# Antibody variants against a bacterial polymerase nucleotidyl transferase domain-containing protein

The target is a bacterial polymerase nucleotidyl transferase domain-containing protein.

Target sequence: MNKSEIIEILKTLKPQYQQEGMNIVGLFGSFARGEEKSDSDVDIVYEIEKGKTFSMFKYLKYLADLEKSLQHKVDLVRAETIKTDLKPYIYKDMIYV

Starting antibody Fv, numbered sequentially along each chain: VH: QVQLTESGPGLVAPSQSLSITCTVSGFSLTSQDVHWVRQPPGKGLEWLVVIRRGGGKYYNSALKSRLSISKDNSKSQVFLKMNSLQTDDTAMYYCARGAPPDYWGQGTTLTVSS VL: DIELTQSPATLSVTPGDSVSLSCRASQSVYAYLHWYQQKSHESPRLLIKYAKIRASGIPSRFSGSGSGTDFTLSINSVETEDFGMYFCQQTYSDVETFGGGTKLEIK

The two are predicted to dock like this:
């Protein structure tokens, strides 16, 4: 599975996640750069809609759903919690969904 | 190349148990889900069970009491067991990988006959 | 369990015709609906995943549409190799299901 296939799946799933208050923002990391290996994680940035509750149960459910759909380990990174010194590295190569 | 190959007993008597093995190559069982799906002669596809890449197991609701699934990641094998076979369990049995399943084995025929 | 109802059960057409096959879910499966082709004596072949994404190597005459409960597989200009069975599958639930199938046959 390459970045084009991942992006197509994420775009298809994005509306239903958005209804639950989770906005998929983009793909970053080795898949976004085309440098992935067979055991590479799929690195995804997401954000939470203001005023919505987002429980650990919802997080784990969406993580499991994404890992099922992509058949890879997924690293979900919340945009609001990205450390300032990491922002240039994450956003530099990010492919927005 | 991704391959899945089913192997099973072919013919069994009613009330006995089915044991069939899916041997995979070209991918790791720790990276992909594997499903079992059956098809009675001249009929449609019936999903039986999945074992997730992380080990989670989910079963067809009507058959759950008779089904079990396991895998050996190091041997690249997935095992299906079905108890209390009846003649209407006669079918082609497939294993398939992915979500949704994108690679399928050629299937193995099970005939349940007295 | 989520039931998938495919219609029609049989569709008789002439090569070159364009056709649509229906799959209806008993409850919303969102975009988690997939389409398979099965020719006589062969294993199923994934055609369309996530309602509208063609699988690798699938000709562009195959397309999918729909979301929620109503889904359509379209074949533009049917070719002789397209005759066979077509199944839909939902993977929204952890308990997955297939539809009963539509037979596409030569008129």

All structures and binding changes here come from a model's prediction of each variant's interface, not from measurement.

## 1. Light-chain Y32->K

Light-chain Y32->K, in CDR-L1, is predicted to boost binding greatly. The tyrosine lies against target L13 and Q16 and hydrogen-bonds to Q16. The lysine trades these contacts for a salt bridge with target D65, while light-chain Y50 gains contact with target T12 and L13. Pairing the acidic residue probably drives the gain, perhaps helped by the closer fit of Y50. This variant becomes the baseline.

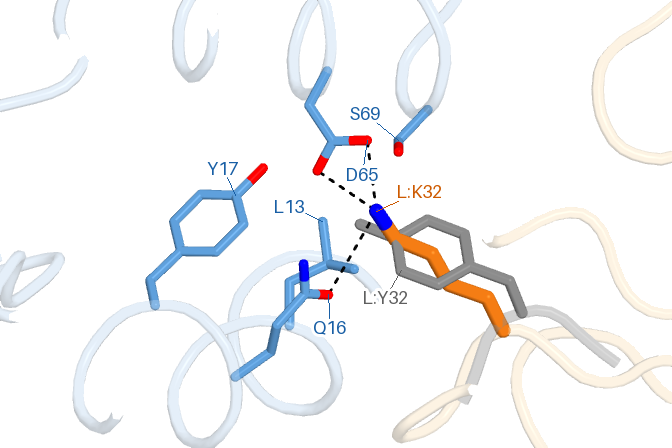
Light-chain Y32->K beside target L13, Q16, Y17, D65 and S69, with the old side chain gray, the new one orange and target residues blue. Dashes in these pictures mark polar contacts in a single prediction; a bond that most other predictions lack is treated as absent in the text.

## 2. Light-chain Y30->L

With light-chain Y30->L, also in CDR-L1, the antibody is predicted to bind more weakly. Both side chains rest against target Q16, but leucine may cover the glutamine less well than a flat ring does. A new hydrogen bond from the light-chain A31 backbone to Q16 and a salt bridge between light-chain K49 and target E5 do not compensate. Y30 stays.

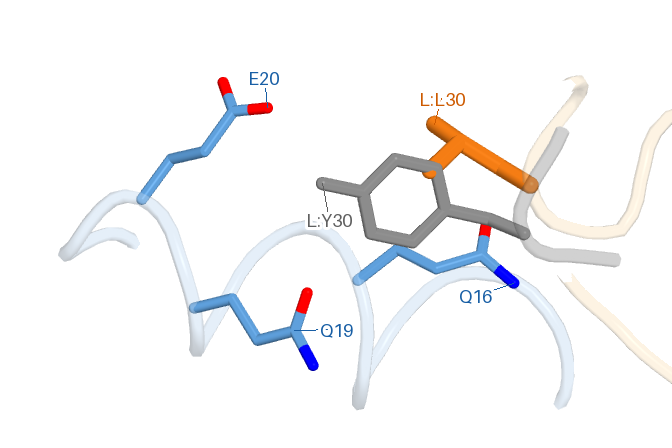
Light-chain Y30->L near target Q16, Q19 and E20.

## 3. Light-chain Y92->Q

The CDR-L3 replacement light-chain Y92->Q is predicted to be beneficial. The tyrosine only grazes target Q16 and K68, and the glutamine only grazes Q16. A smaller polar side chain may sit more easily at this edge, though the contacts do not explain the gain. Q92 joins the baseline.

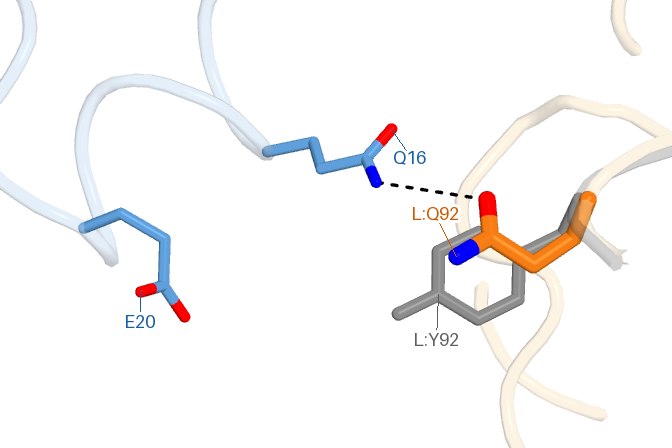
Light-chain Y92->Q near target Q16 and E20.

## 4. Heavy-chain Q32->D + D33->F

Heavy-chain Q32->D + D33->F, in CDR-H1, is expected to give a much weaker binder. In the baseline, heavy-chain Q32 touches target Q71, and D33 holds that same residue through close contact and both backbone and side-chain hydrogen bonds. The new D32 hydrogen-bonds to Q71, but F33 leaves it and leans on target K68.

Losing the D33 hydrogen bonds is a plausible cause, although the replacements cannot be judged separately. New contacts from light-chain K49 to target E5 and light-chain K52 to target T12 do not rescue the pair, and it is dropped.

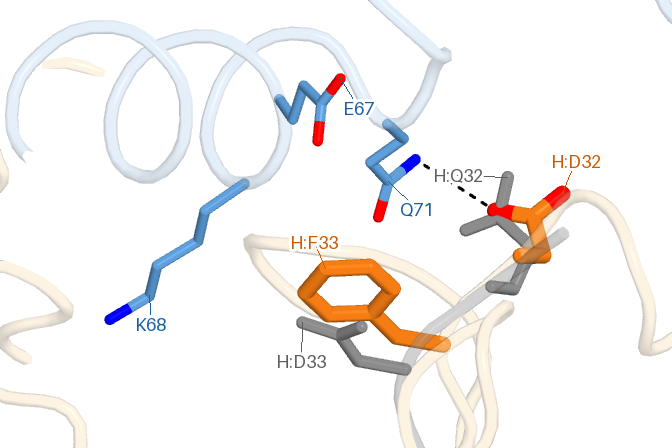
Heavy-chain Q32->D + D33->F with target E67, K68 and Q71.

## 5. Heavy-chain Q32->L + A99->S

Together, heavy-chain Q32->L + A99->S are predicted to be neutral. The leucine keeps the contact with target Q71. In CDR-H3, the alanine sits against target K68 and Q71, whereas the serine merely brushes them and S69. Light-chain K49 and K52 again reach target E5 and T12, while light-chain Y50 loses T12. These shifts may cancel or may simply matter little. The baseline is unchanged.

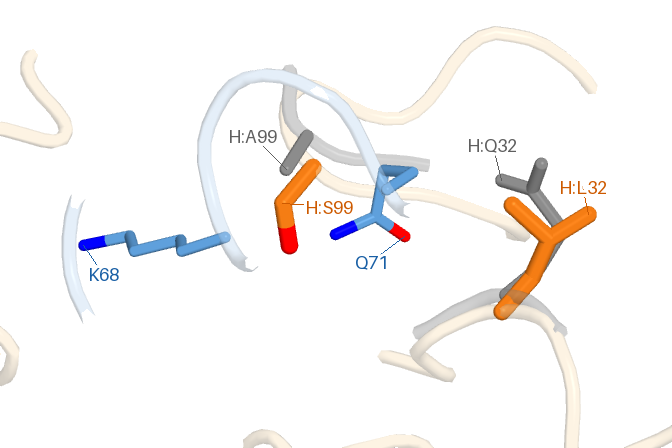
Heavy-chain Q32->L + A99->S with target K68 and Q71.

## 6. Heavy-chain G98->N

Heavy-chain G98->N, in CDR-H3, is predicted to be harmless. Like the glycine, the asparagine makes only glancing contact with target Q71, so its amide adds no evident interaction. Heavy-chain Q32 and A99 lose their contacts with Q71 at no apparent cost. G98 is retained.

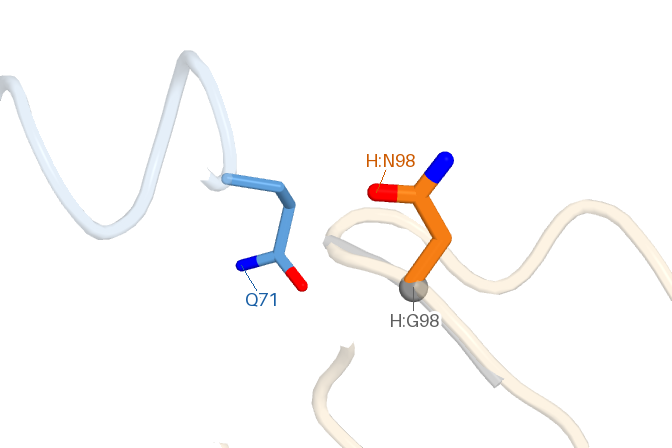
Heavy-chain G98->N near target Q71.

## 7. Light-chain Y30->F

Predicted binding is essentially unchanged by light-chain Y30->F. The phenylalanine lies against target Q16 as the tyrosine does. Taken with the leucine variant, this suggests that the aromatic ring matters and the hydroxyl is dispensable. The baseline keeps Y30.

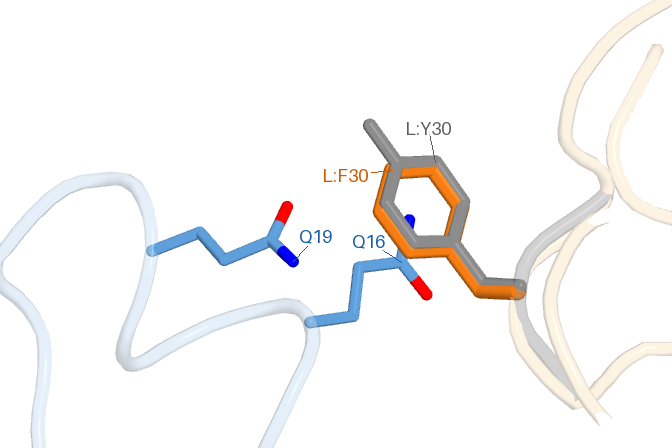
Light-chain Y30->F beside target Q16 and Q19.

## 8. Light-chain I53->S

In CDR-L2, light-chain I53->S is predicted to be strongly deleterious. The isoleucine spans helical target residues E8 and I9, but the serine reaches only E8. Light-chain Y50 also loses target L13. A short polar side chain probably leaves this hydrophobic patch poorly covered. I53 stays.

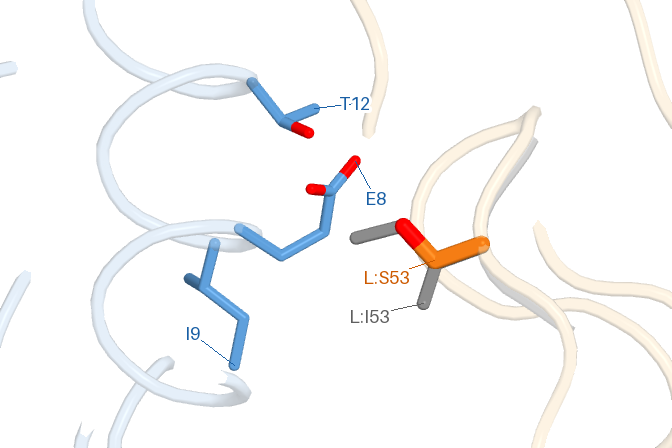
Light-chain I53->S with target E8, I9 and T12.

## 9. Heavy-chain Q32->L + A99->Q

The variant with heavy-chain Q32->L + A99->Q is predicted to bind more tightly. The partners stay the same: L32 meets target Q71, and Q99 meets target K68 and Q71. Since variant 5 also carries L32, the comparison favors glutamine over serine at heavy-chain position 99, perhaps because its length fills the space between those target side chains. The leucine's own contribution remains unknown. Both replacements enter the baseline.

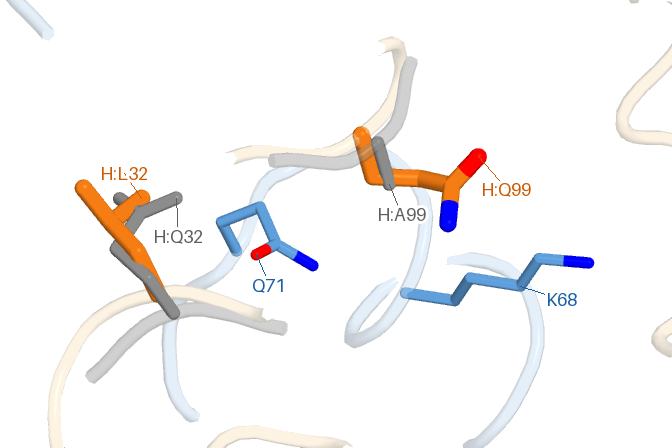
Heavy-chain Q32->L + A99->Q with target K68 and Q71.

## 10. Heavy-chain R52->Q

Heavy-chain R52->Q, in CDR-H2, is expected to bind about as well as the baseline. The arginine presses against target K68, bringing two positive charges together. Glutamine removes that repulsion but also most of the contact, and the two effects may offset each other. Light-chain Q92 gains a hydrogen bond to target Q16. R52 is kept.

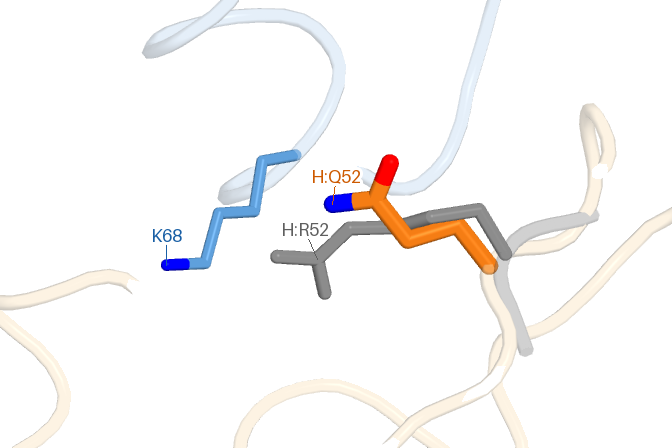
Heavy-chain R52->Q near target K68.

## 11. Light-chain I53->M

Light-chain I53->M is predicted to be neutral. Methionine preserves the contacts with target E8 and I9, consistent with a need for nonpolar reach. Elsewhere, light-chain K49 pairs with target E5 and light-chain Q92 hydrogen-bonds to target Q16. Light-chain Y50 loses target L13, so that loss alone is unlikely to explain the serine result. The baseline retains I53.

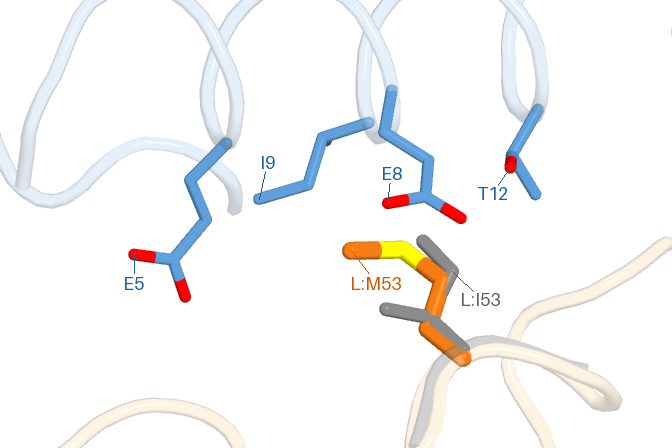
Light-chain I53->M with target E5, E8, I9 and T12.

## 12. Light-chain Y50->L

The CDR-L2 replacement light-chain Y50->L is predicted to be harmless. The tyrosine touches target I9, T12, L13 and S69 and hydrogen-bonds to the S69 backbone. Leucine keeps only I9, and heavy-chain D33 loses its close packing with target Q71. That so much can go is surprising, and suggests that covering I9 is the tyrosine's main contribution. Y50 remains.

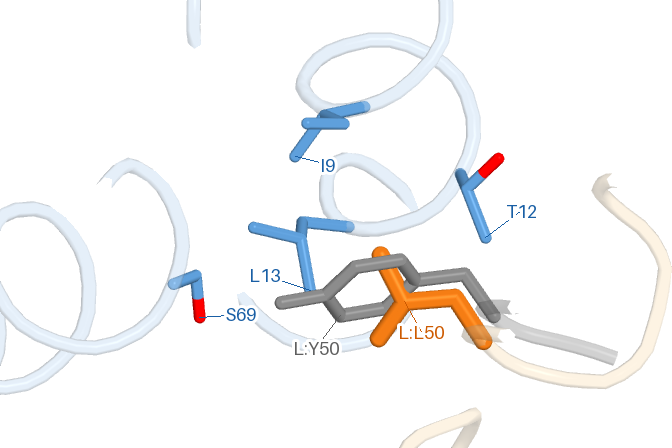
Light-chain Y50->L with target I9, T12, L13 and S69.

## 13. Light-chain I53->V

Light-chain I53->V is predicted to diminish binding. One carbon shorter than isoleucine, valine still touches target E8 but misses I9. New contacts from light-chain A31 to target T12 and light-chain K49 to target E5 do not make up the difference. The predicted penalty is smaller than for serine, as fits a residue that is nonpolar but too short. I53 stays.

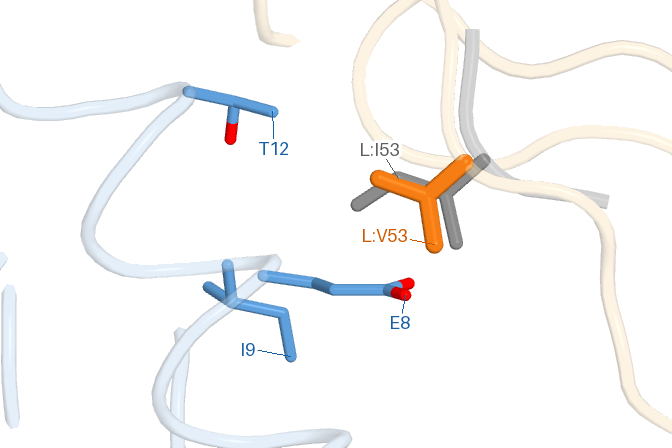
Light-chain I53->V with target E8, I9 and T12.

## 14. Heavy-chain G98->R

No appreciable change in binding is predicted for heavy-chain G98->R. The arginine turns a marginal contact with target Q71 into a fuller one, but forms no salt bridge or hydrogen bond with the target. As with asparagine, the position appears to have room for a side chain without rewarding it. The baseline keeps G98.

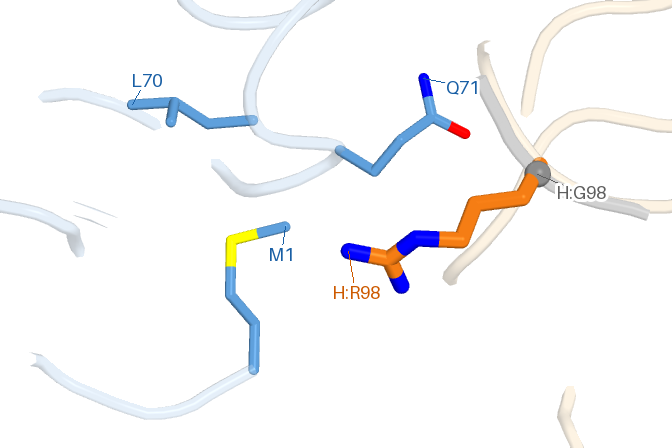
Heavy-chain G98->R near target M1, L70 and Q71.

## 15. Light-chain Y50->T

Light-chain Y50->T is predicted to be harmful. Of the tyrosine's partners, threonine retains only target T12, and heavy-chain D33 again loses its packing with target Q71. The tolerated leucine also gives up that packing and the hydrogen bond to target S69, so the likelier cause is that threonine leaves target I9 uncovered. Y50 is retained.

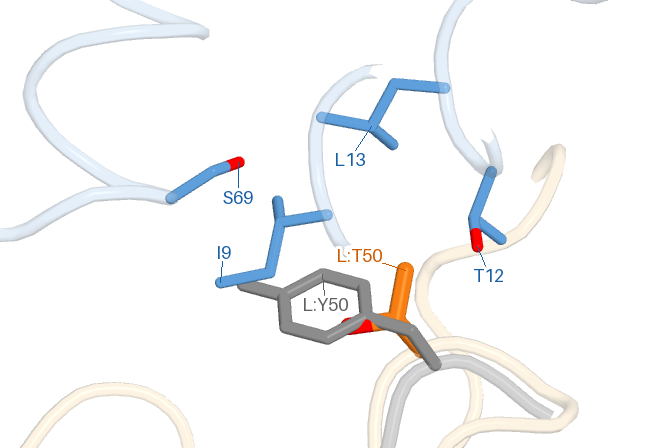
Light-chain Y50->T with target I9, T12, L13 and S69.

## The final design

The best design is variant 9, carrying light-chain Y32->K + Y92->Q and heavy-chain Q32->L + A99->Q. It is expected to be a much stronger binder than the starting antibody, and its interface is predicted with confidence.

Final sequence: VH: QVQLTESGPGLVAPSQSLSITCTVSGFSLTSLDVHWVRQPPGKGLEWLVVIRRGGGKYYNSALKSRLSISKDNSKSQVFLKMNSLQTDDTAMYYCARGQPPDYWGQGTTLTVSS VL: DIELTQSPATLSVTPGDSVSLSCRASQSVYAKLHWYQQKSHESPRLLIKYAKIRASGIPSRFSGSGSGTDFTLSINSVETEDFGMYFCQQTQSDVETFGGGTKLEIK

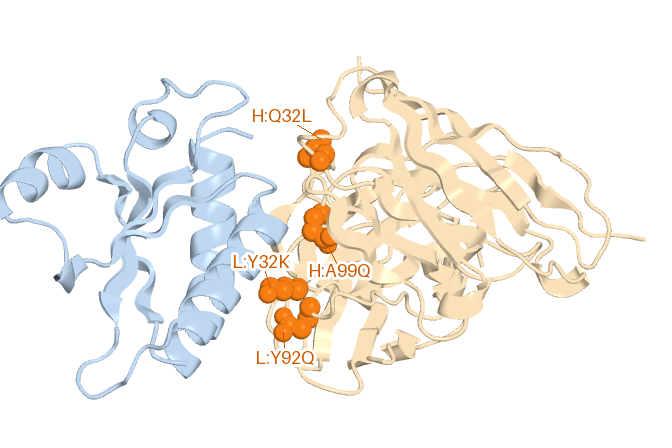
The final complex, with the target pale blue, the antibody pale orange and side chains that differ from the start as orange spheres.

## What the target wants

On the light chain, the predictions favor a lysine at position 32 to pair with target D65, and nonpolar side chains at 50 and 53 that reach target I9: tyrosine or leucine at 50, isoleucine or methionine at 53. They prefer an aromatic ring at 30 against target Q16, and glutamine over tyrosine at 92. Light-chain T91 and D94 hold target K68 through a backbone hydrogen bond and a salt bridge, though neither is varied here.

On the heavy chain, the modelled interface centers on target K68, Q71 and H72. The predictions favor L32 together with Q99, and support keeping D33 hydrogen-bonded to Q71. Heavy-chain R53 bonds to the H72 backbone but is untested, while heavy-chain positions 52 and 98 tolerate the replacements tried.

The predictions argue against short side chains at light-chain 50 or 53, leucine at light-chain 30, and the heavy-chain D32 and F33 pair. Extra contacts are no guarantee either: the salt bridge from light-chain K49 to target E5 recurs without ever accompanying a predicted gain.